Designing a minibinder against Brachionus thioredoxin domain-containing protein 17

The target was thioredoxin domain-containing protein 17 from Brachionus, or possibly one domain of it.

Target sequence: MAKQSVFYSLKELKTYLNSIESVNRSIFILFTGNKDLPNEQSWCPDCNVADPVVKKCLEFLSEDSEFITCFVGDRPTWKNPQNEFRTDRDIQLKCIPTLVQWKKNKVLKEDQCADEALVQMLFEG

Starting minibinder, 93 residues: EEREEEEEEEREEQKELYQDMQEYMGRQIQRYGGEEQEEVKELLEELRELARVPDDPDKAFRRLLRRFIRVINRLRREERRRRRRRRRRRRRQ

Structure prediction before any mutation:
């Protein structure tokens, strides 16, 4: 099973990514809304659909791959145009959910993250 | 101006996604051209036809990818079952 990590801020995420910059393995990041509603639901309806699909597809990752969940904030934080994930030079996040392969320019956005076939394809590369 | 740039960026991202789908399917065909070879050949021909005749390409490519992945996942399960049967036979002998 691939290593899994969870981050709640851009600073933590970038610190971690820098610490593993020299490691040659596939890194996948799911940017998603905070789960701040009852029953571990997100304020983000699209994220509630996609998050379980992506989780189910983790079985298709190689054992030396890494999967990161990065929470981008509650609704007011995400809707702020100055949200740190939107303005960051390297990430420039435009929508959630967004699933990327880090440094490989492979991205799935919004409803694509809920498509099991696309997620399996992305993870198996 | 800003809207036009975003639409251009989305078109390029979508083109890259279709190319990724084609390459992925091509790699799997090469790996799993065994017992389901006829079904895989039909899917490959459909993929080639999509590249030539544009319809609603997003729906068509995603539908084809889903069909392809179902076949590949089935073939992987069958391969795992065959390996387990061979290992059981060796241990009994």
């Amino acid at each position: 099973m691939a290593k899994q990590s969870v981050f709640y801020s851009l600073k933590e995420l970038k610190t971690y990514l820098n610490s593993i910059e020299s490691v040659n393995r596939s890194i996948f990041i799911l940017f998603t809304g905070n789960k701040d509603l009852p029953n571990e639901q997100s304020w983000c309806p699209d994220c509630n659909v996609a998050d379980p699909v992506v989780k189910k597809c983790l079985e298709f990752l190689s054992e030396d791959s890494e999967f990161i969940t990065c929470f981008v904030g509650d609704r007011p934080t995400w809707k702020n145009p100055q949200n740190e994930f939107r303005t960051d030079r390297d990430i420039q996040l435009k929508c959630i959910p967004t699933l990327v392969q880090w440094k490989k320019n492979k991205v799935l956005k919004e409803d694509q993250c809920a498509d099991e076939a696309l997620v399996q394809m992305l993870f198996e590369g | 101006e800003e809207r036009e740039e975003e639409e251009e960026e989305e078109r390029e991202e979508q083109k890259e996604l279709y190319q990724d789908m084609q390459e992925y399917m091509g790699r799997q065909i090469q790996r799993y051209g065994g017992e389901e070879q006829e079904e895989v050949k039909e899917l490959l021909e459909e993929l080639r036809e999509l590249a030539r005749v544009p319809d609603d390409p997003d729906k068509a490519f995603r539908r084809l990818l889903r069909r392809f992945i179902r076949v590949i996942n089935r073939l992987r399960r069958e391969e795992r079952r065959r390996r387990r049967r061979r290992r059981r036979r060796r241990r009994r002998q």

The site covered the target's C-terminal helix, with nonpolar A117, L118 and M121 flanked by acidic D111, D115 and E124, and a neighboring strand bearing K106 and K109. The binder faced it with helices 1 and 3. Residues numbered 94 or higher belong to the target, and lower ones to the binder unless stated otherwise. All structures and binding effects here were computed, and none was checked by experiment. Each variant was built on and compared with the working design, meaning the best so far.

1. L65I+I69M changed helix 3, where L65 lay against the target's A117, L118 and M121, and I69 against A117 and Q120. The variant was a poorer predicted binder. M69 reached M121, but I65 lost it, and R62 no longer rested on D115 and L118. Branching near the backbone may have made isoleucine an awkward fit, though either replacement could have been responsible.

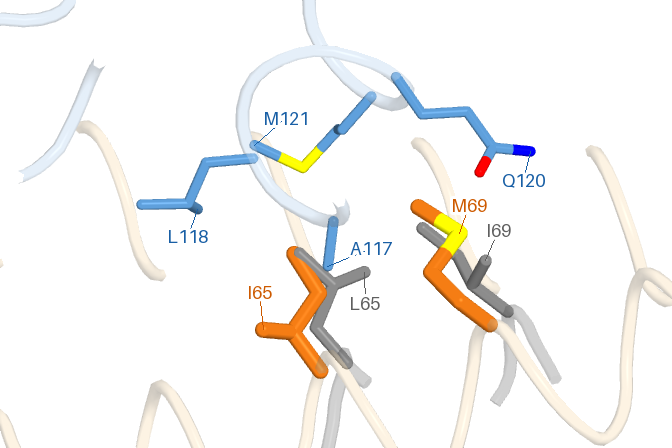
L65I+I69M beside target A117, L118, Q120 and M121, with old side chains in gray, new ones in orange and target residues in blue. In every panel, a dashed line is a polar contact in that particular model; some don't hold up in repeat predictions, and the text doesn't count them.

2. Y24M replaced a helix 1 tyrosine that covered M121 and hydrogen-bonded to E124. This gave a much poorer predicted binder. The complex could not be modeled reliably, so the new contacts were unknown. A flexible methionine was presumably a weak substitute for a broad, rigid ring.

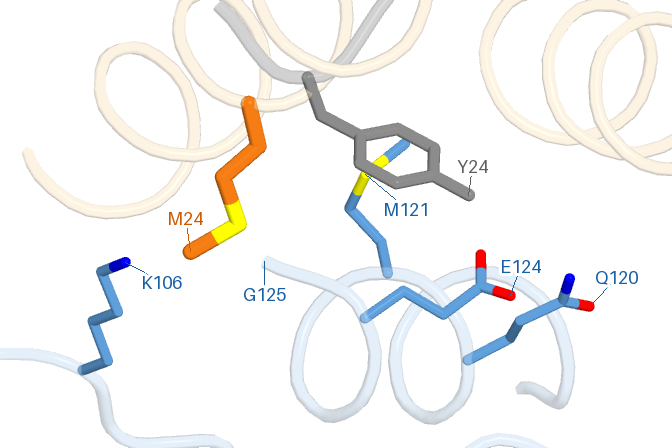
Y24M with target K106, Q120, M121, E124 and G125.

3. R27Y+R76Q removed arginines that hydrogen-bonded to the backbone of G125 and formed a salt bridge with E124, respectively. The result was a poorer predicted binder. Y27 found no lasting partner, and Q76 only grazed E124. Losing positive charge beside the target's acidic end was a plausible cause.

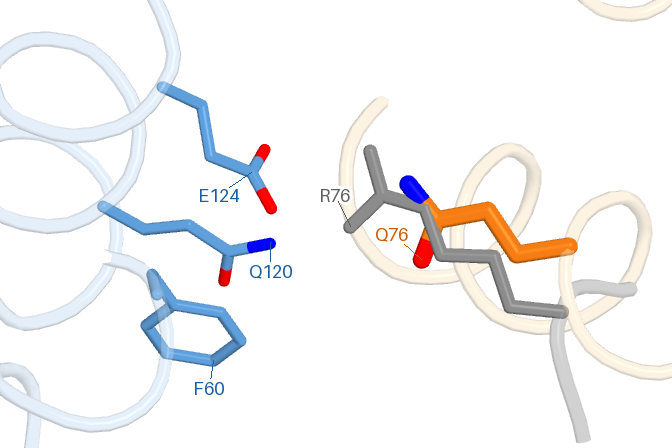
R76Q with target F60, Q120 and E124.

4. M21F+L65Y put aromatic rings in place of side chains that both touched L118 and M121, with L65 also reaching A117. It was a poorer predicted binder. F21 kept only M121, Y65 kept only L118, and R62 again stopped resting on D115 and L118. The rings may have crowded each other over the same patch.

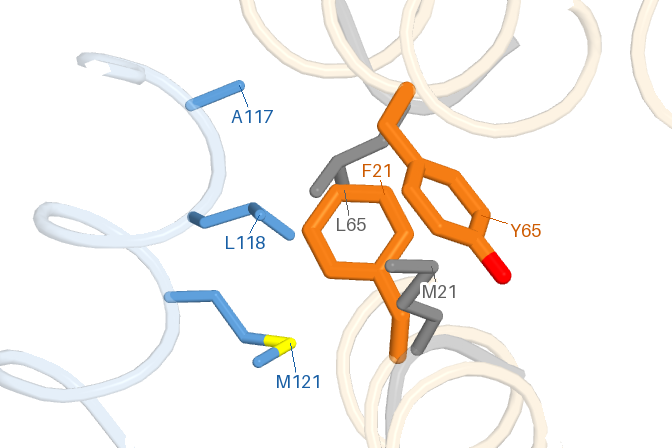
L65Y and M21F with target A117, L118 and M121.

5. V53G+R63A changed a loop residue and a helix 3 residue, neither in regular contact with the target. The variant was a comparable predicted binder and was not kept. The new residues also stayed clear of the target, which probably explained the indifference, although R62 picked up Q112.

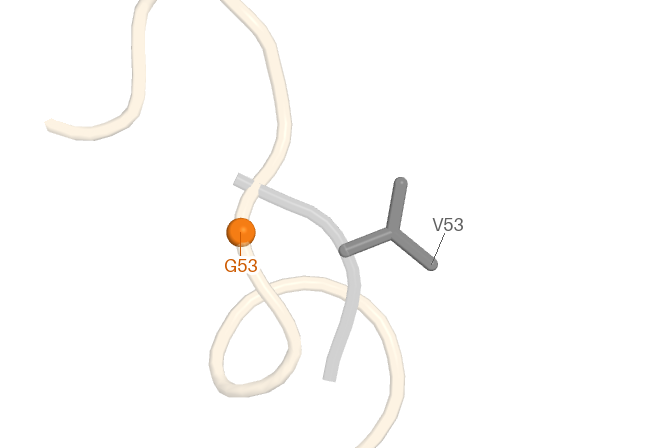
V53G, with the old binder superimposed on the new pose and no target residue near enough to draw.

6. L65F alone replaced the leucine lying against A117, L118 and M121. It was a better predicted binder and became the working design. F65 touched the same residues, so the contacts did not explain the gain. The ring may simply have fitted this nonpolar surface more closely than leucine.

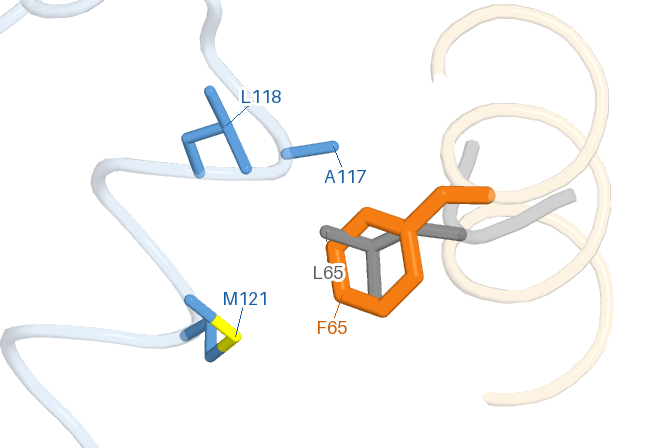
L65F with target A117, L118 and M121.

7. Y24L exchanged the tyrosine contacting M121 and E124 for a branched aliphatic residue. A poorer predicted binder resulted. L24 still touched M121, but the hydrogen bond to E124 was gone and I69 left Q120. As with methionine, nonpolar character alone seemed insufficient here.

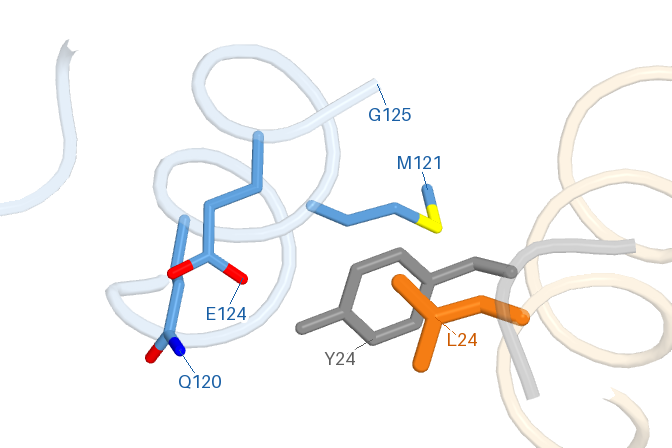
Y24L with target Q120, M121, E124 and G125.

8. L17W+R66E enlarged a helix 1 leucine that only brushed L108, Q112, L118 and M121, and reversed the charge of an arginine that paired with D115 and touched A117. This was a much poorer predicted binder. W17 settled against L108 and M121, but E66 put negative charge beside D115, and E13 lost its salt bridge to K109. Repulsion was a likely contributor, though the tryptophan could also have hurt.

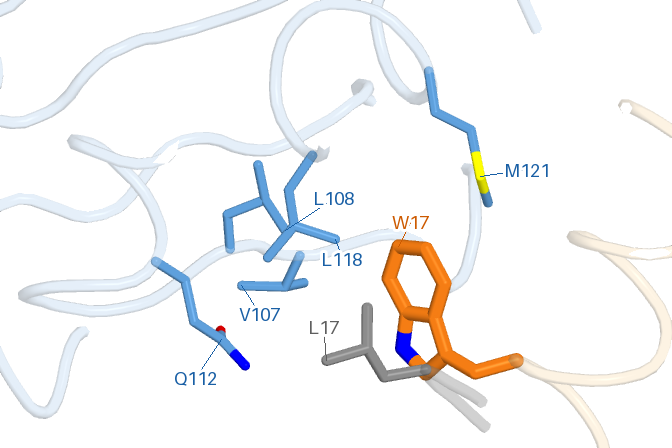
L17W with target V107, L108, Q112, L118 and M121.

9. D20L+R62K altered residues on both sides of the patch. D20 had paired with K106 and touched M121, while R62 had bridged to D111 and D115 and touched L118. The variant came out a poorer predicted binder. L20 lay against K106 and M121 without a charge to offer, and K62 made no consistent contact. Losing salt bridges on both sides may have been too much.

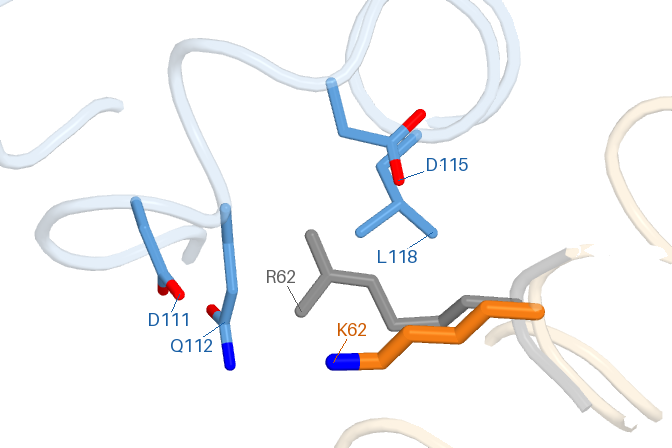
R62K with target D111, Q112, D115 and L118.

10. R62H alone replaced that arginine and its links to D111, D115 and L118. It was about as good a predicted binder, and the working design stayed unchanged. H62 retained only the L118 contact. The salt bridges at 62 thus appeared dispensable, suggesting that the previous loss came from D20L or from lysine's failure to reach L118.

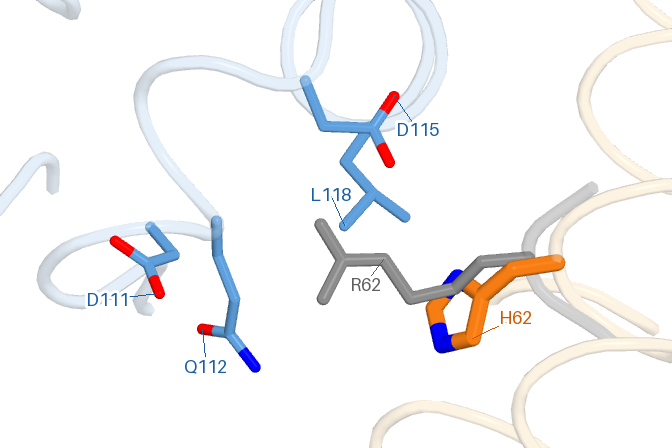
R62H with target D111, Q112, D115 and L118.

11. Y24F+R27M removed the hydroxyl that bonded to E124 and the arginine that bonded to G125. The outcome was a similar predicted binder, which was not carried forward. F24 spread across M121, E124 and G125, while M27 had no stable partner and I69 left Q120. The ring at 24 seemed to matter more than either hydrogen bond.

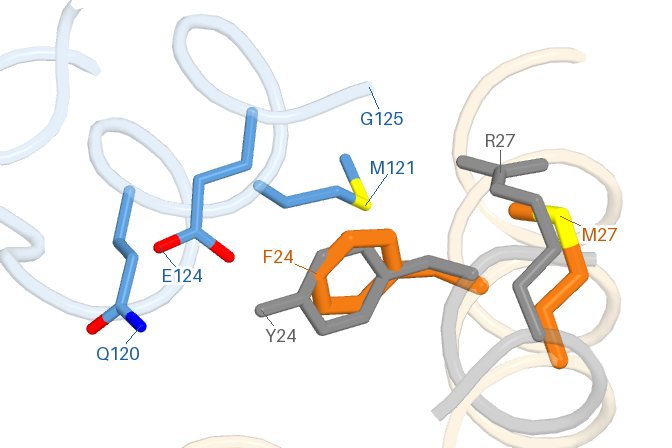
Y24F+R27M with target Q120, M121, E124 and G125.

12. F65K put a charge where phenylalanine had covered A117, L118 and M121. It proved a much poorer predicted binder. K65 left that patch to pair with D115, while R62 lost its salt bridges to D111 and D115, and R66 its bridge to D115. The lysine apparently competed with the arginines while contributing nothing to the nonpolar center.

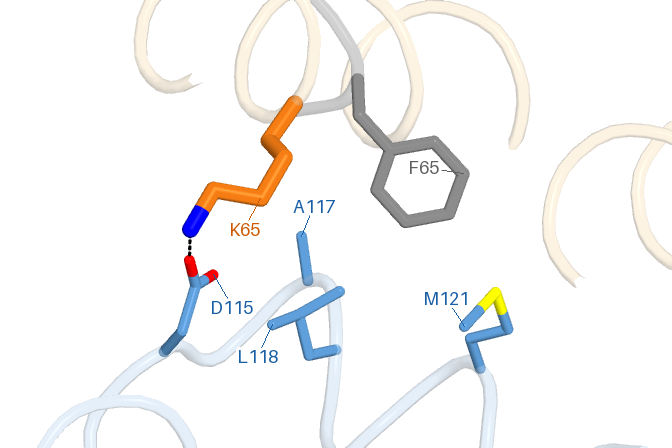
F65K with target D115, A117, L118 and M121.

13. Y24L+R62E combined removal of the ring over M121 with charge reversal at the residue bridging to D111 and D115. This too was a much poorer predicted binder, and no trustworthy binding arrangement emerged. Y24L alone had cost less, so glutamate probably added repulsion from the target's aspartates, which the largely neutral histidine had avoided.

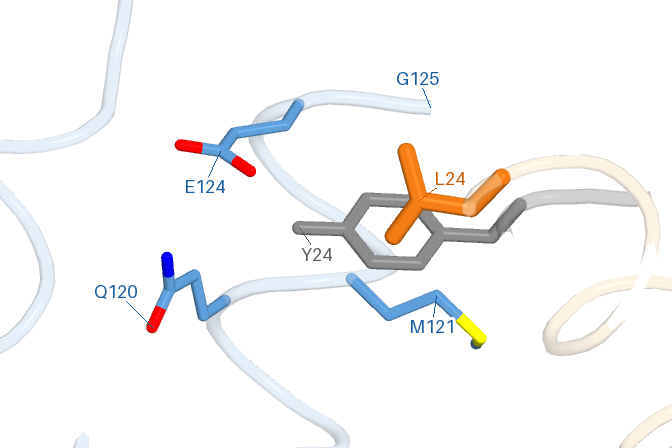
Y24L with target Q120, M121, E124 and G125.

14. L44A+F65A trimmed a helix 2 leucine with no regular target contact and the ring lying on A117, L118 and M121. The variant was a better predicted binder and became the working design. A44 stayed off the target, and A65 touched only M121. However, M21 now reached L122, and M25 and F68 reached M121, although D20 lost its salt bridge to K106. The small side chain may have let its neighbors close in, an alternative to filling the space with phenylalanine. A contribution from L44A could not be excluded.

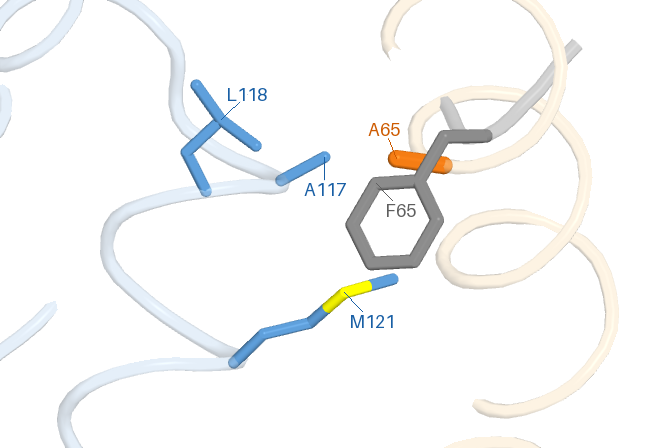
F65A with target A117, L118 and M121.

15. E16Y+R27S changed helix 1 residues that had skimmed N105 and hydrogen-bonded to G125, respectively. It made a poorer predicted binder. Neither new residue held on to the target, and A65 lost M121, though D20 regained its salt bridge to K106. Since R27 had been replaced without cost in variant 11, its lost bond was an incomplete explanation, and the cause remained unclear.

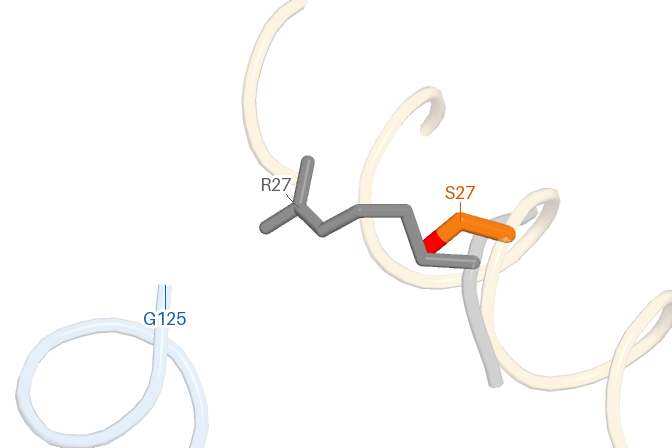
R27S with target G125.

16. M21I replaced the methionine spanning L118, M121 and L122. This single replacement produced a much poorer predicted binder. I21 kept L118 and M121 but missed L122, and a new hydrogen bond from E16 to N105 did not compensate. Methionine's long, unbranched chain probably followed this surface better than isoleucine, or the phenylalanine in variant 4.

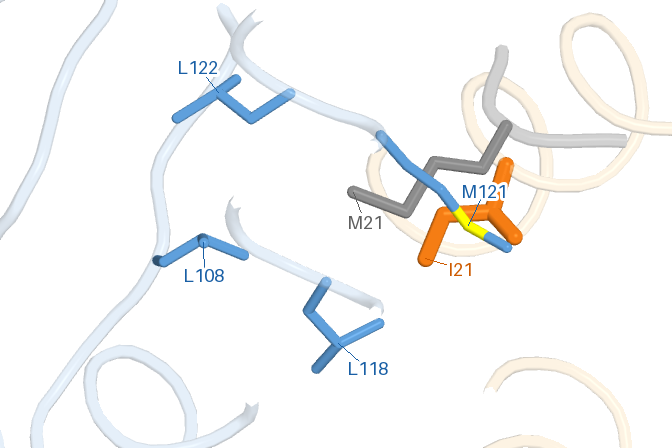
M21I with target L108, L118, M121 and L122.

17. Y24H put a smaller, more polar ring in place of the tyrosine that covered M121, E124 and G125 and hydrogen-bonded to E124. It was a poorer predicted binder. H24 kept the hydrogen bond but lost G125, and both A65 and I69 came off M121 as F61 moved onto it. This again suggested that a broad nonpolar ring counted for more than the bond.

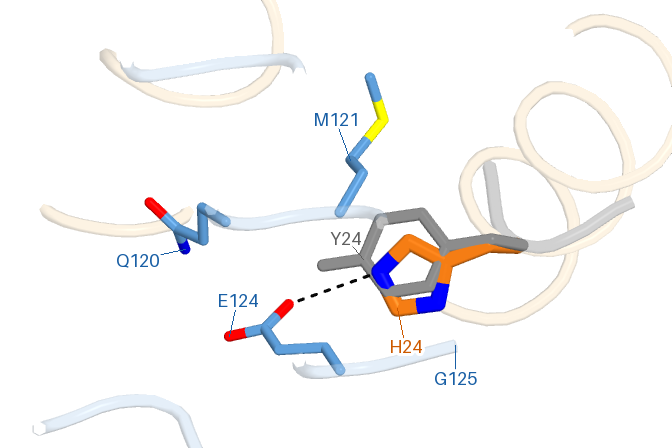
Y24H with target Q120, M121, E124 and G125.

The best design overall was variant 14, which differed from the start by L44A+L65A. It was a much better predicted binder than the starting design, with a confidently modeled interface.

Final sequence: EEREEEEEEEREEQKELYQDMQEYMGRQIQRYGGEEQEEVKELAEELRELARVPDDPDKAFRRLARRFIRVINRLRREERRRRRRRRRRRRRQ

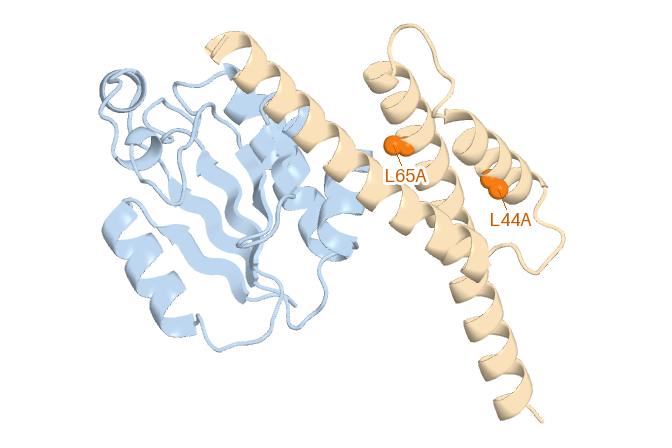
The final complex, with the target in pale blue, the binder in pale orange and side chains differing from the start as orange spheres.

The predictions favored a nonpolar cluster around the target's M121 and L118, formed by binder M21, Y24, M25, F61, A65, F68 and I69. They preferred methionine at 21 and a large aromatic ring, tyrosine or phenylalanine, at 24. Position 65 did well with phenylalanine, and better with alanine alongside L44A. Around this center, the final model paired R62, R66 and R76 with the target's D111, D115 and E124, although histidine was tolerated at 62. The predictions argued against isoleucine at 21, aliphatic residues or histidine at 24, lysine at 65 and, less directly, negative charge at 62 or 66.